# Designing a Minibinder Against a Treponema Nuclease-Domain Protein

The target is a PD-(D/E)XK nuclease domain-containing protein from Treponema.

Target sequence: MTILLEKFVTVSYDDLGLEITNLRKALRAHNIDKALSIIKSAIADLPTIVKKDMCENYYESVVHLMFRLTGMRVVSELQSVAGRSDVVVATKDAVFIFELKMDRGQDFESVADAALNQIDENGYADRFAVNGKTMFKIGMVFSSEGKGLVGWKTR

Starting design, a 79-residue minibinder: SKKKKKKKKLLKVLVALTKANFKDKIDSEINSDDYDEDEQEIVNLMKKKWKEAKGLSKEEREFRMAKALLKLLKAVAKM

Predicted starting complex, target first:
Amino acid sequence: MTILLEKFVTVSYDDLGLEITNLRKALRAHNIDKALSIIKSAIADLPTIVKKDMCENYYESVVHLMFRLTGMRVVSELQSVAGRSDVVVATKDAVFIFELKMDRGQDFESVADAALNQIDENGYADRFAVNGKTMFKIGMVFSSEGKGLVGWKTR
Amino acid sequence: SKKKKKKKKLLKVLVALTKANFKDKIDSEINSDDYDEDEQEIVNLMKKKWKEAKGLSKEEREFRMAKALLKLLKAVAKM
């Protein structure tokens, strides 16, 4: 048995299950800051990737996995005519649209603003507006230097 | 350095598995002769879990696969 499989056997779902339960509760309560704090903490326990051609895909994958585990509907294949895949999570009463960006050495608020502007430009929000659900737009900023999720803004 | 390169290769495989799982295409998209022993072991484990979940709803299969993938990510962090 490899070292990796030995560690896989010892990793308990109970700790992961608590994180996911708390994430689900935060999203149901529309508490974006709590939800993102949970994701930030979970990512801090995961491996670090700083290679530019991998890191955005890595963080996107982690975020998708966590949302999938909540049991909420994830609409991650929205390849809009406007072009970018976003992570979209739908509940009975809300739609959460996350755009993930890597920082560029500027303050995270300017990067988060760019992410929010991209959500607006992509038109995904218009597709869900007719369903009567509350919409949350979240710009997430990830470190290109291995510090994980470093900030976010909600619109 | 060798340990960091090893982790990077494993993470690349885990990202590929996550994307293939999201598409429900693990059996068709994750095949390579270039995987080393550890990478192939991860792939074999995930394919085995996918087959063991045959007959379950798509949502339950995806849940089980996502759980295993995230546990593997945590395991790589502890290497």

Every structure and every outcome described here is a model's prediction; nothing has been measured at the bench.

## L45Y + L70I + L72I

The first mutant changes three binder leucines. L45, on helix 3, packs against target F8. On helix 4, L70 lies against target L16 and L69, and L72 also meets F8. The modelled interface deteriorates plainly, and the starting design remains the best so far. The model no longer places the binder with confidence, so there are no new contacts to read. Tyrosine's added size and polarity may suit this greasy area poorly, but the three mutations can't be separated.

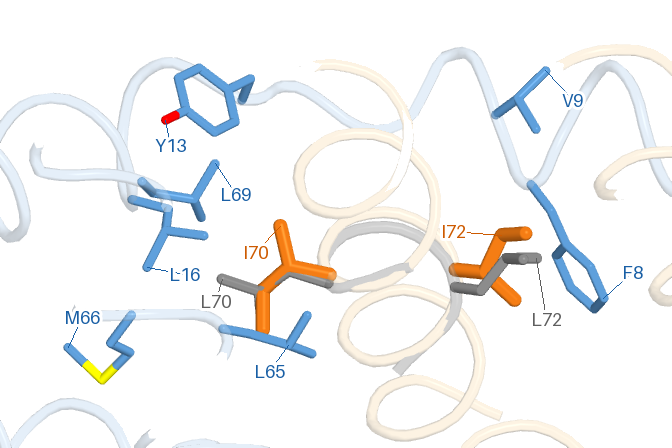
Close-up of L70I and L72I, with the old side chains in gray, the new ones in orange and target residues including F8, L16 and L69 in blue. These views use one predicted model apiece and draw its polar contacts as dashes; the discussion ignores those that don't recur across predictions.

## K8I + V15I + K67A

In the starting design, K8 and V15 sit on helix 1, touching target K51 and target N57 and Y58 respectively. K67, on helix 4, rests on target Y13. The predicted effect of changing all three is close to neutral, so none is carried forward. I8 turns to target M54, I15 keeps both of V15's partners, and A67 only grazes target L16 and L69. The likely reading is that V15I is a conservative swap, one greasy side chain for a slightly larger one.

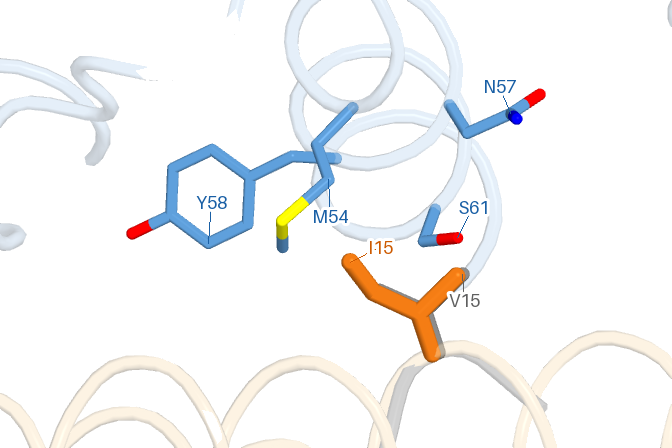
Close-up of V15I beside target residues M54, N57, Y58 and S61.

## K19F + I42E + V76L

K19, on helix 1, hydrogen-bonds to target N57. I42, on helix 3, packs against target L4, and V76, on helix 4, against target P47. This mutant is predicted to bind far more weakly, and the best design so far is unchanged. No reliable pose survives. Two of the mutations clash with their surroundings on simple chemistry: phenylalanine can't replace lysine's hydrogen bond, and glutamate puts a charge beside a leucine. Which one matters more is unknown.

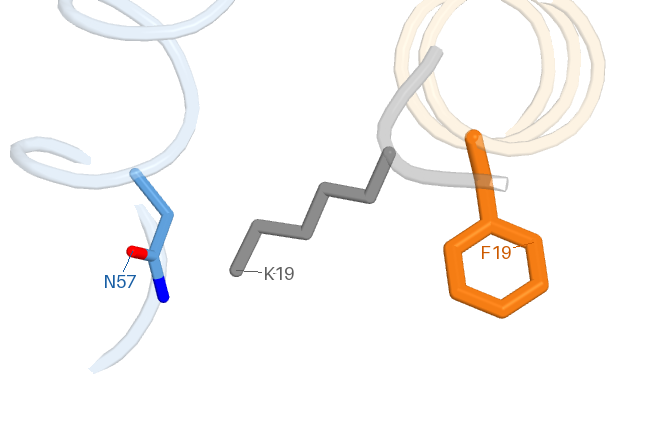
Close-up of K19F, laid onto the earlier design's pose, near target N57.

## V15I + F22A + L73F

V15I returns with two new partners. F22, on helix 1, packs against target R68, S76 and E77. L73, on helix 4, lightly brushes a target group that includes Y58, V62 and L65. The modelled interface improves greatly, and all three mutations are carried forward. F73 now packs firmly on target Y58 and L65, while A22 makes only slight contact with target H64 and L78. The larger aromatic ring at 73 probably helps, though the gain belongs to the trio.

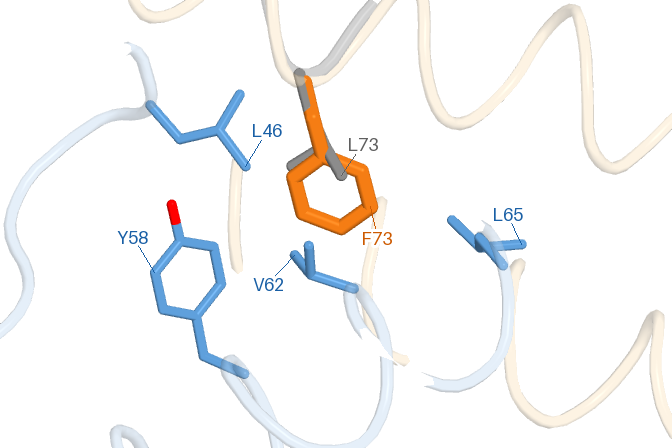
Close-up of L73F with target residues L46, Y58, V62 and L65.

## T18L

This single mutation is on helix 1, where T18 packs against target S61 and L65. It is predicted to weaken binding severely, so T18 stays. The model loses confidence in the pose, leaving no contacts to explain the result. One plausible reason is that leucine is bulkier than threonine and lacks its hydroxyl, beside a target serine.

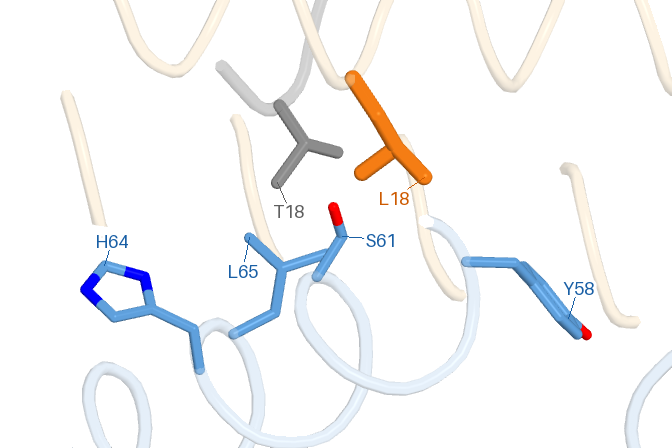
Close-up of T18L near target residues Y58, S61, H64 and L65.

## K49N + K67F + L70I

K49, on helix 3, packs against target F8. On helix 4, K67 now only skims target L16 and L69, while L70 packs on the same two residues. The predicted effect is strongly negative, and the best design so far stands. Yet F67 gains contact with target Y13, L16 and L69, and I70 holds its partners and adds L65. The losses are elsewhere: N49 has no lasting contact, and binder K78 lets go of target K7 and V11. These contacts don't fully account for so large a drop.

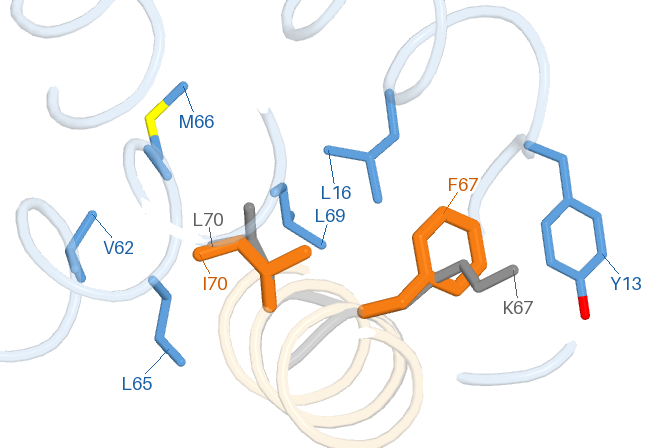
Close-up of L70I and K67F, with target residues including Y13, L16, L65 and L69.

## L69E + K71Y + M79E

L69, on helix 4, packs against target L65. K71, on the same helix, covers target F8 and V11, and M79, at the chain's end, meets target L4. With all three replaced, the modelled interface deteriorates sharply and nothing is kept. The pose is no longer trustworthy. Placing glutamates where leucine and methionine had met target leucines probably costs greasy contact, but the share due to K71Y is unclear.

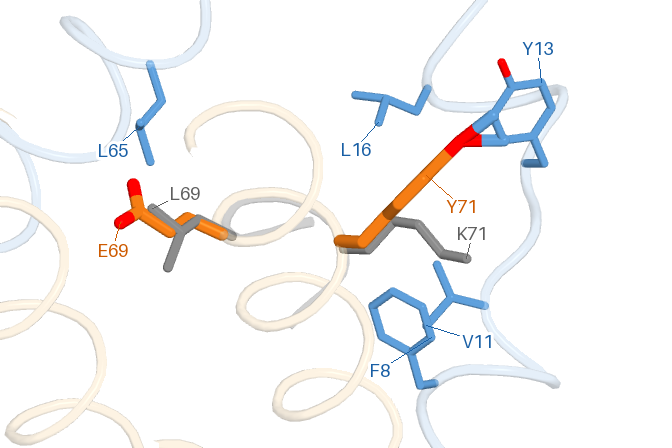
Close-up of K71Y and L69E, with target residues F8, V11, Y13, L16 and L65.

## K12Y + D38K + E62V

K12, on helix 1, packs against target M54. D38, on helix 3, lightly touches target T2 and L4. E62, on helix 4, forms a salt bridge with target R68. This mutant is predicted to bind much more weakly, and the best design so far is retained. The binder shifts on the target: Y12 only grazes M54, K38 finds no steady partner, and binder E41 loses its contacts with target T2 and L5. V62 still touches R68 but, being uncharged, can't form the salt bridge, which may be part of the cost.

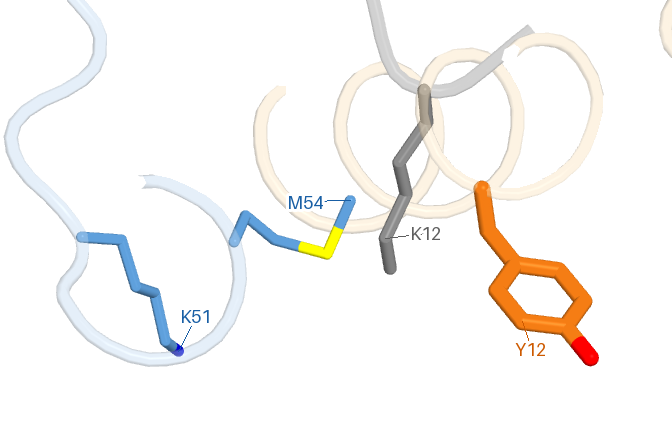
Close-up of K12Y with target residues K51 and M54.

## A66D

One mutation, on helix 4: A66 packs against target L69. The change is predicted to strengthen binding clearly, and D66 joins the best design so far. The aspartate forms a salt bridge with target R68 while also touching target L65 and L69. Opposite charges offer a simple explanation, and because the mutation was made alone, the gain is its own.

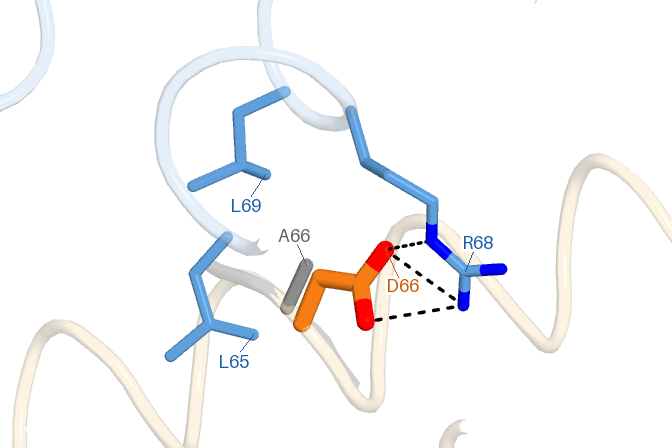
Close-up of A66D with target residues L65, R68 and L69.

## L11G + D34G + L45I

L11, on helix 1, packs against target P47, I49 and Y58. D34 is in a loop without steady target contact, and L45, on helix 3, meets target F8. Predicted binding barely moves, so all three original residues stay. G11 retains only faint contact with target I49 and V50, whereas I45 reaches target L4 and L5 as well as F8. Those extra greasy contacts may offset what glycine gives up.

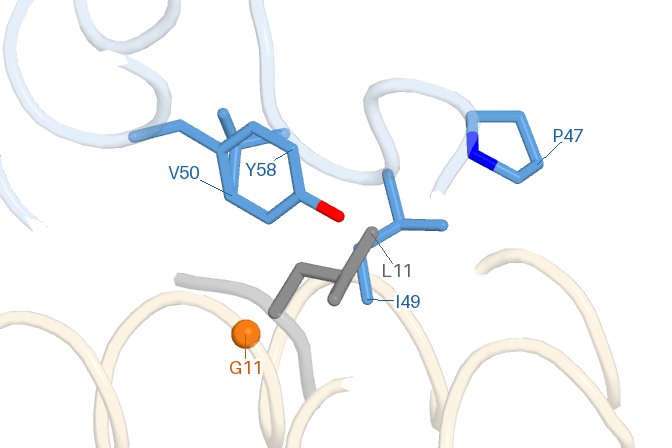
Close-up of L11G, from the triple mutant, with target residues P47, I49, V50 and Y58.

## L11G

Here the same glycine is tested alone, removing L11's contacts with target P47, I49 and Y58. The predicted effect is again negligible, and L11 remains in the best design so far. G11 merely grazes I49 and V50, while binder K8, K71 and F73 pick up new contacts with target V50, Y13 and S61. L11's side chain therefore seems to contribute little to the prediction, despite its several contacts.

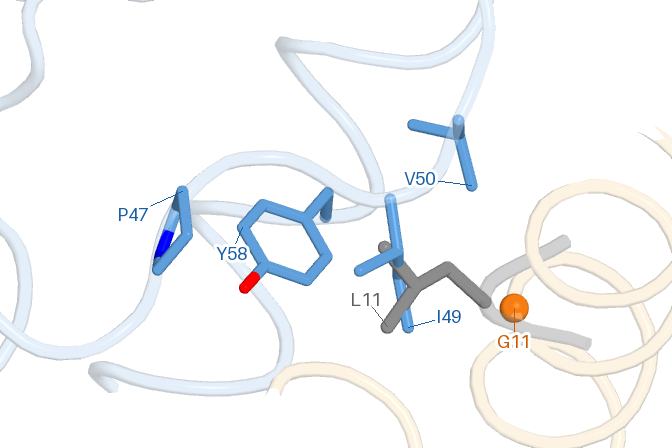
Close-up of L11G as a single mutation, with target residues P47, I49, V50 and Y58.

## A22M + L45I + K74F

A22, on helix 1, hardly reaches target H64 and L78. L45, on helix 3, packs against target F8. K74, on helix 4, touches target V11 and forms a salt bridge with target E19. The modelled interface improves plainly, and all three mutations are carried forward. M22 packs on target H64 and R68, I45 spans target L4, L5 and F8, and F74 swaps the salt bridge for contact with target L16, A42, D45 and L46. Broader greasy contact is the likely common thread, with no single mutation earning the credit.

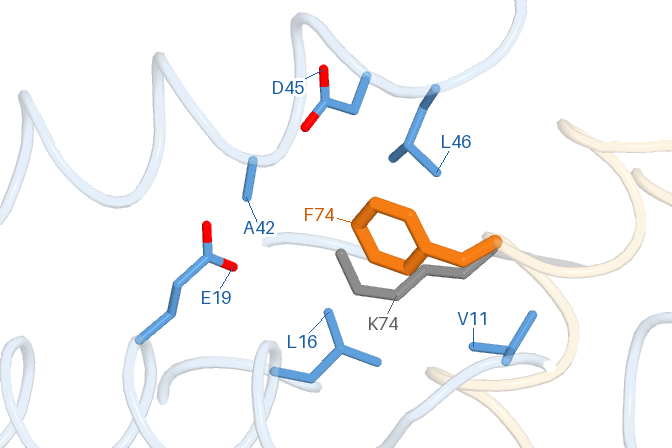
Close-up of K74F with target residues including V11, L16, E19, A42 and L46.

## A68V

A68 sits on helix 4 against target F8. Adding a little bulk there leaves predicted binding essentially unchanged, and the alanine is kept. V68 still packs on F8, while binder L72 loses its contact with target L4. The extra size appears to be tolerated without being useful.

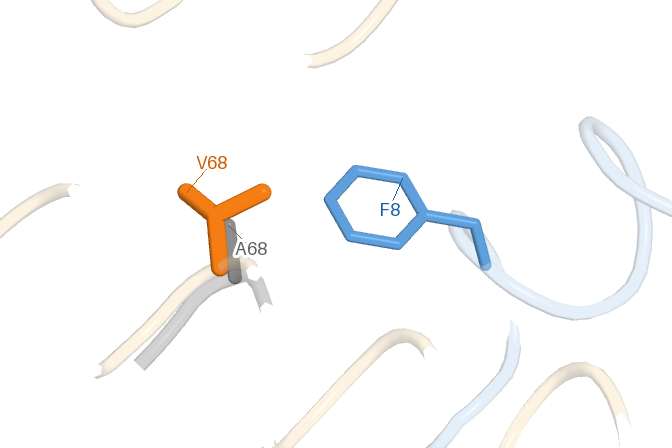
Close-up of A68V beside target F8.

## D66E + K67L + F74K

All three residues are on helix 4. D66 has its salt bridge with target R68, K67 packs against target Y13, and F74 covers target L16, A42, D45 and L46. The outcome is nearly level with the best design so far, which is not replaced. E66 preserves the salt bridge, L67 keeps Y13 and adds L16, and K74 regains the salt bridge with target E19. Keeping the acid's charge probably explains why E66 is tolerated; at 74, greasy and charged contacts may be near substitutes.

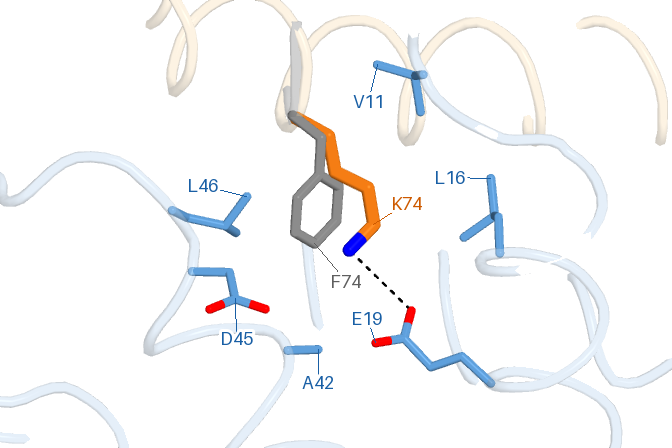
Close-up of F74K with target residues including L16, E19, D45 and L46.

## F73W

F73, on helix 4, packs against target Y58, V62 and L65. Replacing it with the larger tryptophan is predicted to weaken binding drastically, so phenylalanine stays. W73 still meets Y58 and V62 and gains S61, but loses L65. Binder L11, L70 and L72 also each drop a target contact. Tryptophan may simply be too large here, since both rings are aromatic.

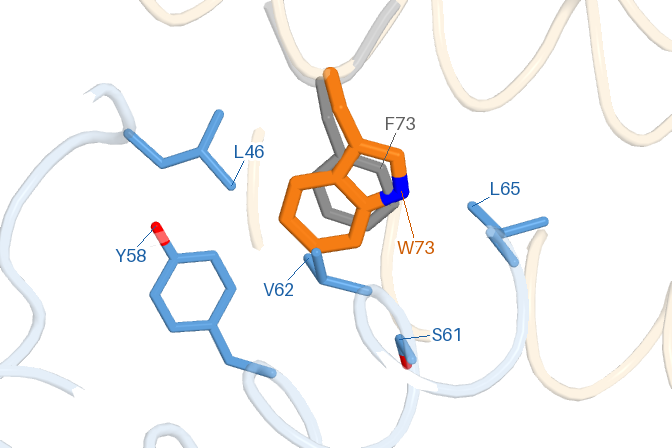
Close-up of F73W with target residues including Y58, S61, V62 and L65.

## L69V

L69, on helix 4, packs against target L65. Trimming it to valine makes no real difference to the prediction, and the leucine is retained. V69 holds on to L65, though binder K19 and L70 lose contacts with target N57 and M66. A somewhat smaller greasy side chain seems sufficient.

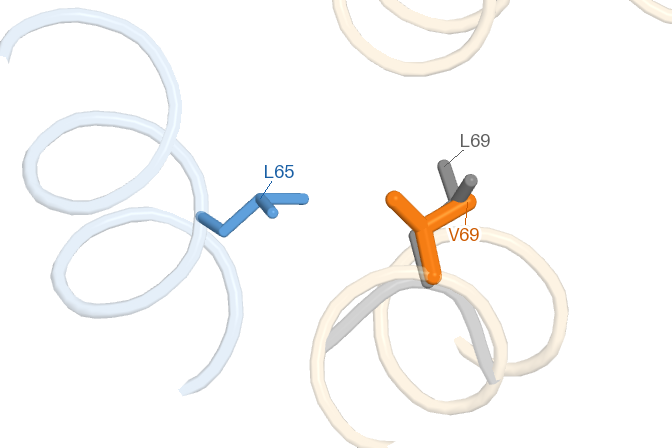
Close-up of L69V beside target L65.

## The best design overall

The best design is the A22M + L45I + K74F mutant, which also carries V15I, L73F and A66D. It is predicted to bind far more strongly than the starting design.

Final design: SKKKKKKKKLLKVLIALTKANMKDKIDSEINSDDYDEDEQEIVNIMKKKWKEAKGLSKEEREFRMDKALLKLFFAVAKM

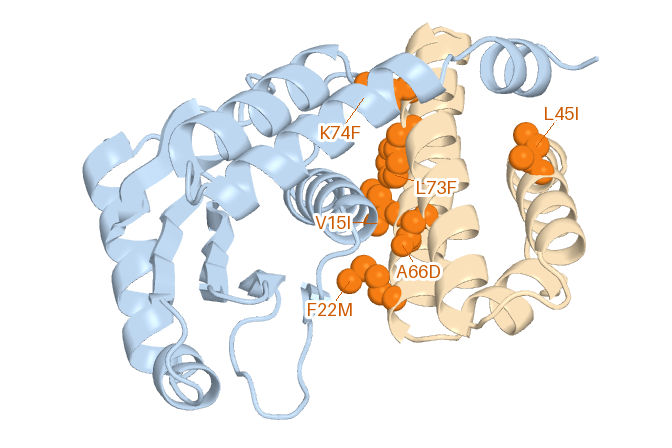
The whole final complex, with the target in pale blue, the binder in pale orange and the side chains that differ from the start as orange spheres.

## What this target wants from a binder

The predictions favor a greasy face on helix 4, supported by helices 1 and 3. Position 73 is the most exacting: phenylalanine sits well among target Y58, V62 and L65, while tryptophan alone is heavily penalized. At 69, leucine or valine serves against L65; glutamate appears only in a failed trio. Isoleucine suits 15 and 45, against target N57 and Y58 and target L4, L5 and F8, though its benefit was never isolated.

Target R68 calls for an acid. Aspartate at 66 helps by itself, glutamate looks interchangeable in a mixed mutant, and E62 is worth keeping as a second partner.

Position 18 favors threonine over leucine. K19, with its hydrogen bond to target N57, is best left alone, although K19F was only tried in company. Positions 11 and 68 are forgiving, and 74 appears to accept either phenylalanine or lysine.

What to avoid, then, is excess bulk at 18 and 73 and, more tentatively, charge facing the target's leucines or the loss of the acids facing R68.